A binder for this site on a PKD domain-containing protein from an Actinomycetes bacterium faces a mixed surface. Its strands and loops set oily side chains among hydroxyls, charges and backbone amides. The problem is to cover the nonpolar parts while giving partners to polar groups that lose their water.

Target sequence: MQFFPNPLIASVYPAKVLSIGQVALFSSNPSAHYGSARVLGRQAEVHFVPDSSGWYFSDGDTRTGSDASKSFDRAGVFQVSAFVDYSVRYRLLGETSWQRVPGKLTVASNTLEILVSATGIKDDKASKAGLLVGQDCIQNPGSFGCDT

The starting minibinder, 63 residues long, meets the site with a helix and two strands: MSEQMRKIMKLFMEKFKKYPGSLIFVLHDDEVAVFVIFRPDGSVVTETYELDKDGNYILIERN

The two are predicted to dock like this:
């Protein structure tokens, strides 16, 4: 992995499909670690140290820290991403001294897409209109009527 | 969350929409934010923003 910090992994519990007012728990995994990169054409060892972390929600809401709870007060599709803001140092191959990178390096997680529904947790088009069993297939695979 | 971080995260969300499936990093200090965007096709886009006097990020360079 050249010049990149470890991926920031974001997750949500209980699901990416929620009801209005349902509380979901968002978790990420920021940690200090080492990597490698090319700096000014030379190989280097890089040290990433988290200074802060948090969450950004497309409705404008935010949280600090690696874990957050949140509910949505309206139906819609929302994008959610965790972030970590690193202090970065590097040591060029063949040298013993560490050099500080001025500024900070921010990494965002992949965007979680959260569907918030007024009535249920199933997809409107595929499950809800035609088959009650279809609504159960996501949560209960193998129930009557499901083609797993 | 600082106001600067909030503005950076708003730009992140815009970049995720503009460059879907990309890995995005930001190197930033008190004046400049550099977005490095690794697209799924392997190409790299760099966008440089500078804070104006009102505290808004203005795109000054894209490569």
């Amino acid at each position: 992995m050249q010049f990149f910090p470890n991926p920031l992994i974001a997750s949500v519990y209980p699901a990416k499909v929620l009801s209005i007012g349902q509380v979901a728990l968002f978790s990420s995994n920021p940690s200090a670690h080492y990597g490698s990169a090319r700096v000014l054409g030379r190989q280097a060892e890089v040290h990433f140290v988290p200074d802060s972390s948090g969450w950004y929600f497309s409705d404008g809401d935010t949280r600090t820290g690696s874990d957050a709870s949140k509910s949505f007060d309206r139906a819609g599709v929302f994008q959610v991403s965790a972030f970590v803001d690193y202090s970065v140092r590097y040591r060029l191959l063949g040298e013993t001294s560490w050099q500080r990178v001025p500024g900070k390096l921010t990494v965002a997680s992949n965007t979680l897409e959260i569907l918030v529904s007024a009535t249920g947790i199933k997809d409107d088009k595929a499950s809800k209109a035609g088959l009650l069993v279809g609504q159960d297939c996501i949560q209960n695979p193998g129930s009557f009527g499901c083609d797993t | 969350m600082s106001e600067q971080m909030r503005k950076i995260m708003k730009l992140f969300m815009e970049k995720f929409k503009k460059y879907p499936g990309s890995l995005i990093f930001v190197l930033h200090d008190d004046e400049v934010a550099v977005f490095v965007i690794f697209r799924p096709d392997g190409s790299v886009v760099t966008e440089t923003y500078e804070l104006d006097k009102d505290g808004n990020y203005i795109l000054i360079e894209r490569n």

All structures here are models, and every binding effect is a prediction drawn from them, with nothing measured. Replacements are always in the binder, and each design is compared with the baseline, the best design up to that point.

## Design 1

What does His28→Arg/Phe38→Tyr do to the starting design?

Result: Predicted affinity rises. On the binder's first strand, His28 hydrogen-bonds to target Asp85 and Thr106. Arg28 forms a salt bridge with Asp85 while keeping the Thr106 bond and the backbone pairing with target Lys104. On the second strand, Tyr38 rests against target Phe4 as Phe38 did. The charge pair may help, but neither replacement is tested alone. Both enter the baseline.

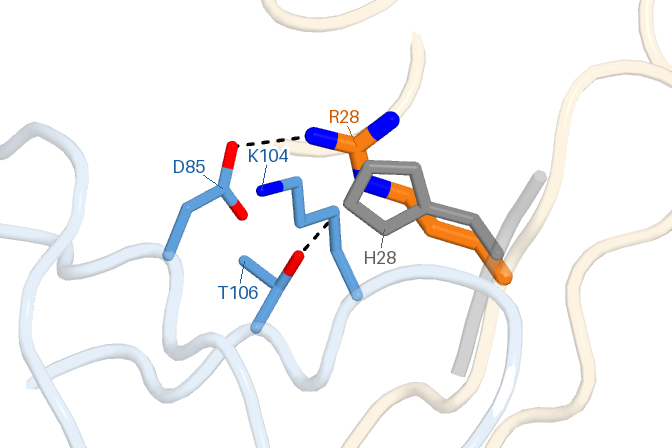
His28→Arg beside target Asp85, Lys104 and Thr106, with the old side chain gray, the new one orange and target residues blue. These views use one predicted model apiece and draw its polar contacts as dashes; the description keeps to bonds found in a majority of the models.

## Design 2

How does Phe12→Leu/Lys17→Leu in the helix fare?

Result: This design is expected to be a weaker binder. Phe12 lies across target Thr106, Val107 and Ala108, whereas the smaller Leu12 only grazes Ala108. Lys17 has no lasting contact, and Leu17 merely brushes target Gln79. Losing the ring's broad coverage is the likelier cause. The baseline stays.

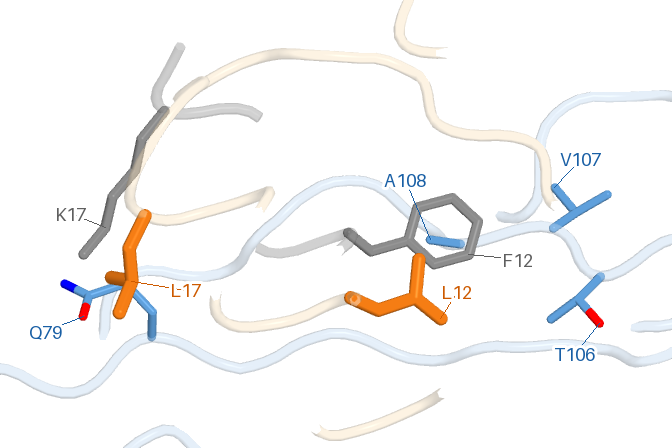
Phe12→Leu/Lys17→Leu with target Gln79, Thr106, Val107 and Ala108.

## Design 3

What follows from Val26→Lys on the first strand?

Result: Predicted affinity falls sharply. Val26 pairs its backbone with target Thr106. Lys26 loses that hydrogen bond and leans on target Leu105 as the binder shifts. Binder Met5 and Phe12 leave Thr106, and Phe16 leaves target Ala108. A long, charged side chain seems to fit poorly where the strands meet, and it is discarded.

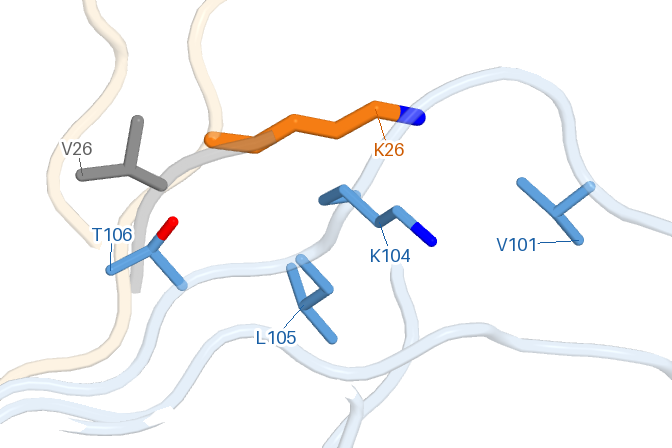
Val26→Lys among target Val101, Lys104, Leu105 and Thr106.

## Design 4

What is the effect of Ser22→Arg/Val26→Ala?

Result: The pair is predicted to destabilize the complex greatly. Loop residue Ser22 has no regular partner, and Arg22 only skims target Pro7. Ala26 sits loosely by target Lys104 to Thr106 without the backbone bond, and binder Phe12 also loses Thr106. Disturbed strand pairing may explain the drop, but this design cannot show which replacement causes it. Neither is kept.

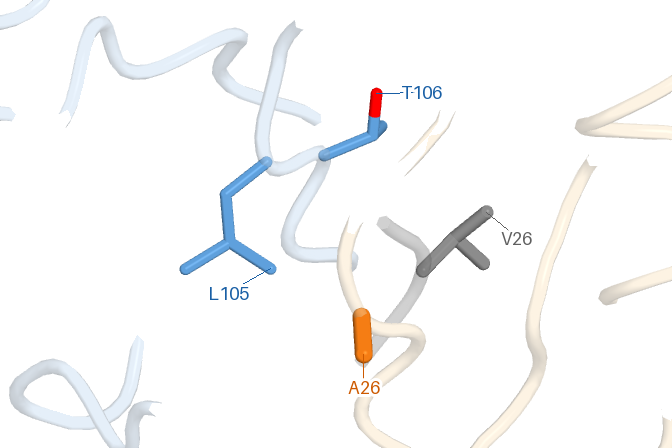
Val26→Ala next to target Leu105 and Thr106.

## Design 5

Does Phe25→Ile change the prediction?

Result: Predicted affinity is about the same. In the baseline model, this first-strand ring touches target Leu105. Ile25 nestles among target Phe3, Pro5, Leu105 and Val107. This nonpolar patch apparently accepts a branched aliphatic group as readily as a ring, though the extra neighbors bring no clear gain. Phe25 remains.

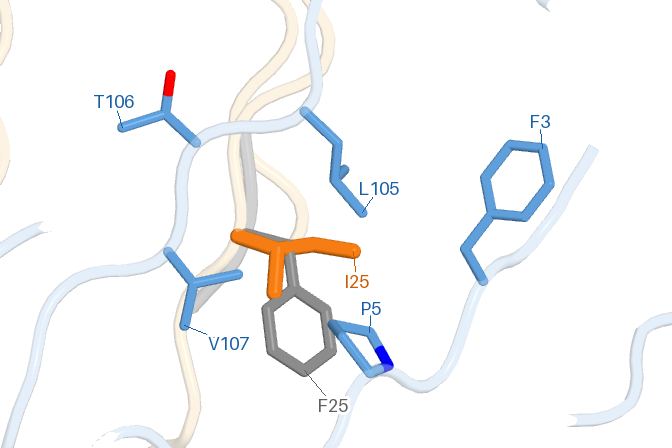
Phe25→Ile with target Phe3, Pro5, Leu105 and Val107.

## Design 6

Where does Arg6→Trp/Asp29→Asn leave the complex?

Result: The design is expected to be a much weaker binder. From the helix, Arg6 hydrogen-bonds to the backbone of target Gly60 and lies against Thr62. Trp6 contacts target Tyr56 and Thr62 but gives up that bond, and binder Met13 loses target Val80. Loop position 29 just grazes target Gly103 either way. The lost polar contact is a plausible cause, though removing the Asp29 charge could also matter. The baseline holds.

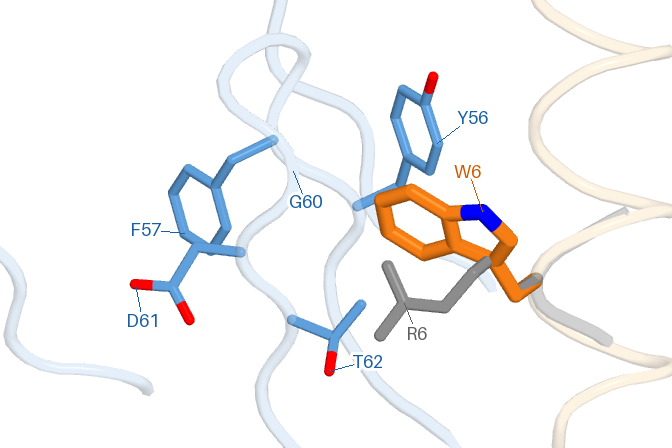
Arg6→Trp near target Tyr56, Gly60 and Thr62.

## Design 7

What happens when Phe16→Gly removes a helix side chain?

Result: Predicted affinity hardly moves. The contact of Phe16 with target Ala108 disappears, while binder Phe25 picks up target Phe4. The ring seems to contribute little here, perhaps because the surrounding target residues are mostly polar. Gly16 is not adopted.

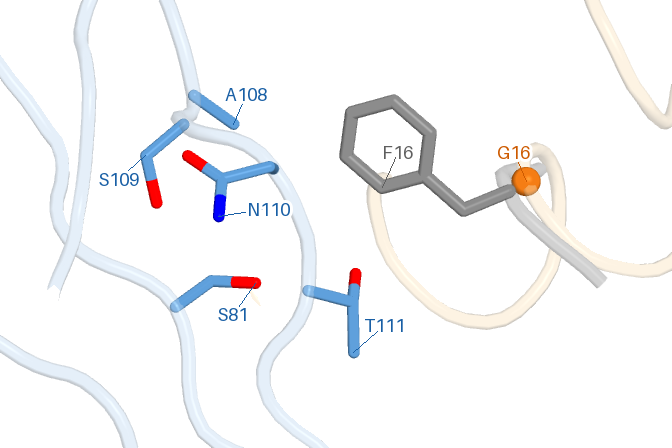
Phe16→Gly facing target Ser81, Ala108, Ser109, Asn110 and Thr111.

## Design 8

How does the binder respond to Met9→Gln/Ser22→Lys?

Result: Predicted affinity drops steeply, and the model finds no reliable placement for the binder. In the baseline, helix residue Met9 lies against target Tyr56 and Phe83, while Ser22 makes no lasting contact. Glutamine has a similar length to methionine, but its amide probably suits those rings poorly. Lys22 may share the blame, and both are dropped.

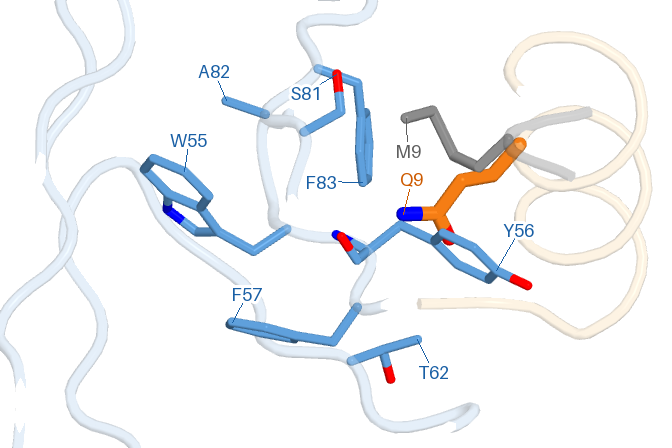
Met9→Gln, overlaid on the baseline pose, near target Tyr56 and Phe83.

## Design 9

What does Met9→Asp/Lys10→Asn do in the helix?

Result: It is predicted to destabilize the complex severely, again leaving no dependable pose. Lys10 only brushes target Tyr56 in the baseline, so the likelier problem is exchanging the well-packed Met9 for a short carboxylate, which is costly to strip of water. The baseline is unchanged.

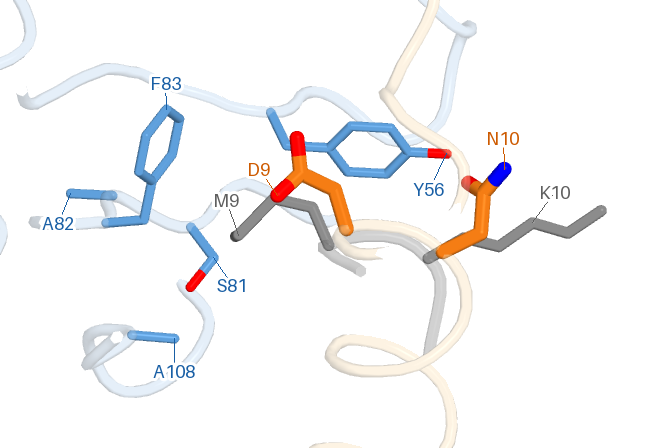
Met9→Asp/Lys10→Asn, overlaid on the baseline pose, with target Tyr56, Ser81 and Phe83.

## Design 10

What comes of Met5→Leu/Ser22→Thr?

Result: Predicted affinity falls. Helix residue Met5 spans target Phe83 and Thr106, while Leu5 reaches only Phe83. Binder Leu27 also loses target Leu105. Methionine's flexible reach may be useful here. Position 22 stays clear of the target, although an indirect effect through its loop is possible. Neither replacement is retained.

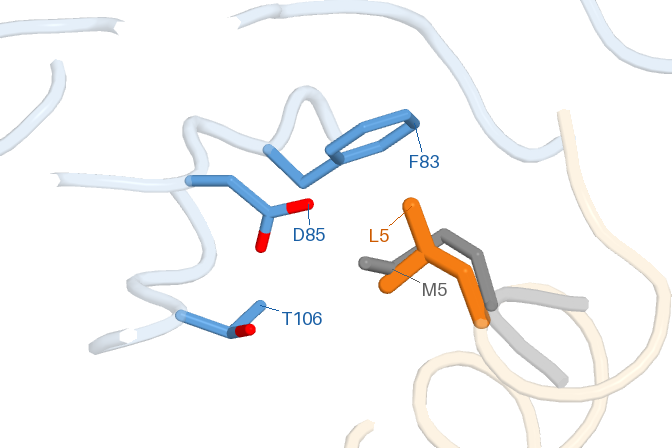
Met5→Leu beside target Phe83, Asp85 and Thr106.

## Design 11

How does Phe16→Arg compare with the baseline?

Result: It is expected to be a stronger binder. Where the ring simply rested on target Ala108, Arg16 hydrogen-bonds to the backbone of Ala108 and Ser109 and to Thr111. Binder Phe12 and Met13 give up some packing, yet the balance is favorable. A long hydrogen-bond donor appears to use this polar patch better than phenylalanine or glycine can. Arg16 joins the baseline.

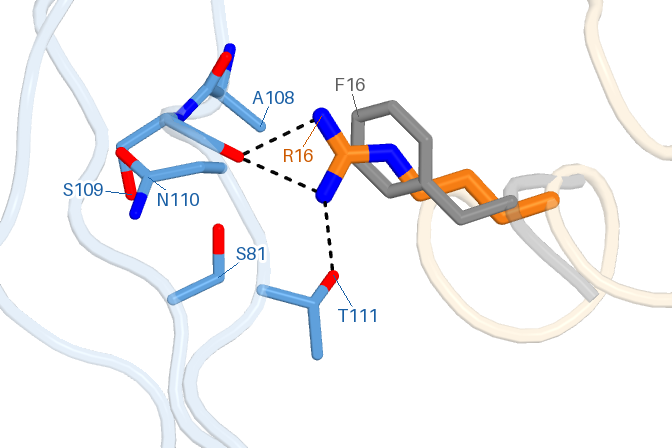
Phe16→Arg with target Ala108, Ser109 and Thr111.

## Design 12

What is the outcome of Val26→Ala/Arg28→His?

Result: The pair is predicted to stabilize the complex. Ala26 keeps the backbone bond to target Thr106. His28 trades the salt bridge for a hydrogen bond to target Asp85 and still engages Lys104 and Thr106. The helix contacts change too: Met1 gains target Thr64, and Met5 gains target Ser52 and Ser53 while leaving Thr106.

The contacts do not single out a cause. Still, the salt bridge is evidently dispensable, and the loss in Design 4 may reflect Arg22 or the different background more than alanine itself. Both replacements are carried forward.

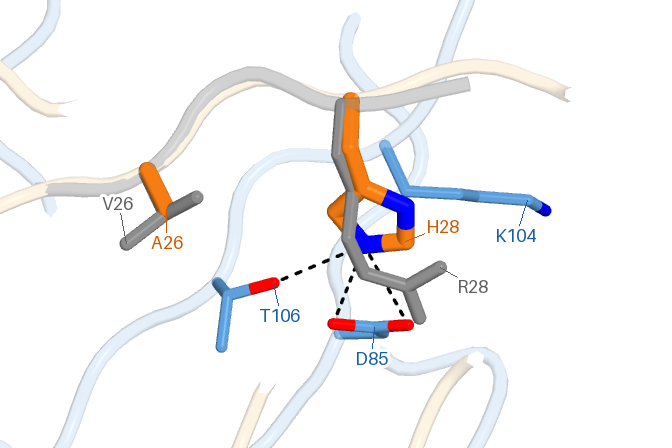
Val26→Ala/Arg28→His alongside target Asp85, Lys104 and Thr106.

## Design 13

What does the model make of Met9→Asn/Phe12→Leu?

Result: Predicted affinity falls by a wide margin. Met9 now covers target Gly54, Trp55, Thr62 and Phe83, of which Asn9 retains only Phe83. Phe12 covers target Phe83, Thr106 and Ala108, and Leu12 retains only Ala108. Both replacements thin the nonpolar center of the interface, consistent with Designs 2, 8 and 9, though their shares cannot be separated. The baseline stands.

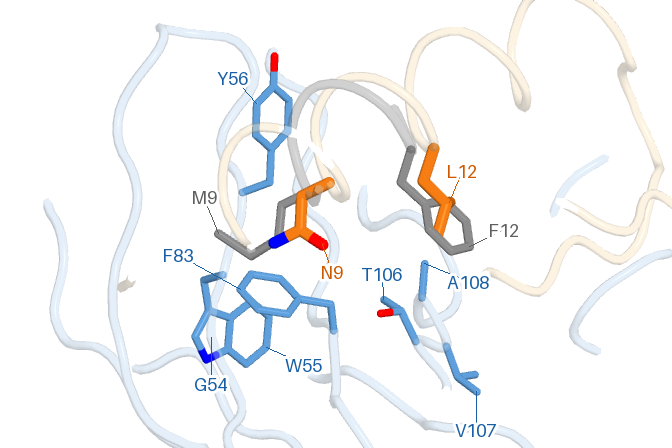
Met9→Asn/Phe12→Leu over target Gly54, Trp55, Phe83, Thr106 and Ala108.

## Design 14

Does Met1→Ala at the binder's N-terminus matter?

Result: Predicted affinity is essentially unchanged. Met1 touches target Thr64 and bonds to it through its backbone, whereas Ala1 has no persistent contact. A chain end is often mobile, which may be why these interactions count for little. Met1 stays.

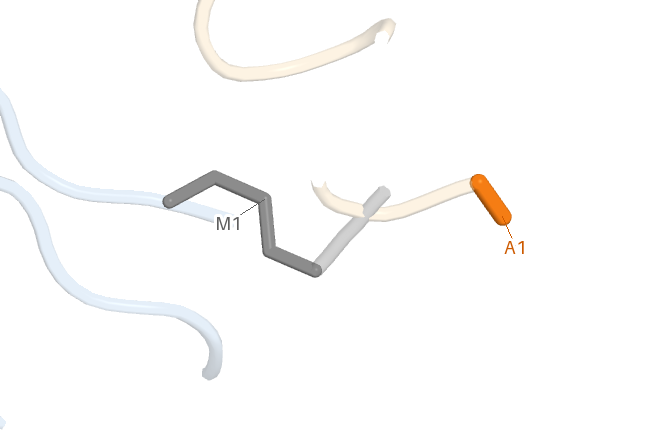
Met1→Ala, with the old binder overlaid on the new pose and no target residue near enough to draw.

## Design 15

How does Met1→Phe/Arg16→Gln perform?

Result: A weaker binder is expected. Phe1 spreads over target Ser53, Gly54 and Thr64, but binder Met5 loses Ser52 and Ser53. Arg16, which in this baseline hydrogen-bonds to target Ser81, Thr111 and the Ser109 backbone, gives way to a shorter glutamine that only skims them. Those lost bonds probably matter, though Phe1 may also crowd Met5. The pair is set aside.

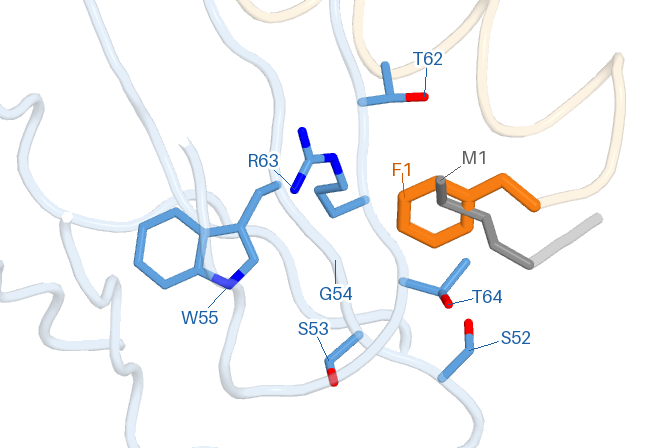
Met1→Phe near target Ser53, Gly54 and Thr64.

## Design 16

What do the strand replacements Ala26→Tyr/Tyr38→Arg bring?

Result: They are predicted to destabilize the complex strongly, and no trustworthy pose emerges. In the baseline, Ala26 pairs with target Thr106 and Tyr38 lies on target Phe4. A bulky ring may obstruct the strand pairing, and arginine may be a poor substitute against Phe4. Either could be responsible, and neither is kept.

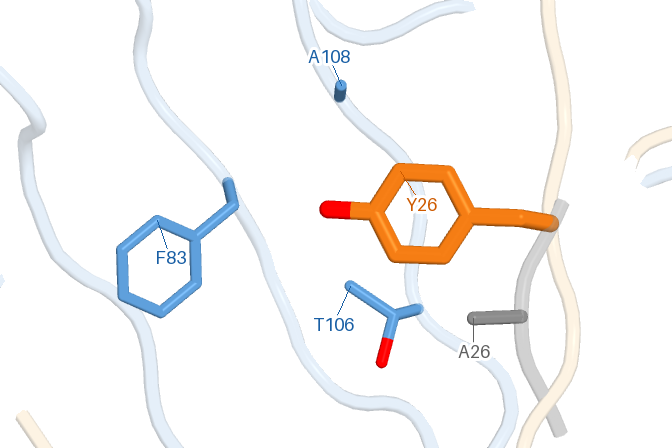
Ala26→Tyr with target Phe83, Thr106 and Ala108.

## What the predictions favor

The best design overall is Design 12, which carries Phe16→Arg/Val26→Ala/Phe38→Tyr relative to the start: MSEQMRKIMKLFMEKRKKYPGSLIFALHDDEVAVFVIYRPDGSVVTETYELDKDGNYILIERN

It is expected to be a much stronger binder than the starting design, and its interface is modeled with confidence.

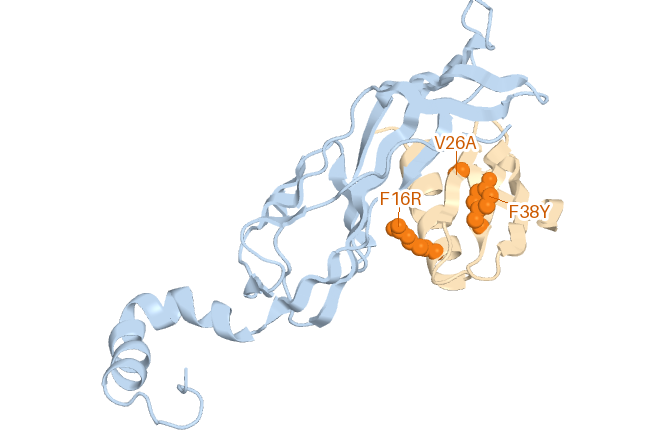
The final complex, with the target pale blue, the binder pale orange and side chains that differ from the start as orange spheres.

On the binder's helix, the predictions favor nonpolar Met5, Met9 and Phe12 around target Phe83, flanked by Met13 against target Tyr56. Long hydrogen-bond donors suit the margins: Arg6 near target Thr62, and Arg16 at target Ser81, Ser109 and Thr111, where a replacement tested alone gives a predicted gain.

On the strands, they favor backbone pairing from binder positions 26 and 28 to target Thr106 and Lys104. That goes with a small side chain at 26 and histidine or arginine at 28, facing target Asp85. Position 25 takes phenylalanine or isoleucine, and a ring at 38 covers target Phe4. Position 1 tolerates alanine.

The models argue against lysine at 26 and, from paired replacements only, against polar residues at 9, leucine at 5 or 12, tryptophan at 6, glutamine at 16, tyrosine at 26 and arginine at 38. Ser22 is also safer left alone, since every design that changes it loses predicted affinity, though always alongside another replacement.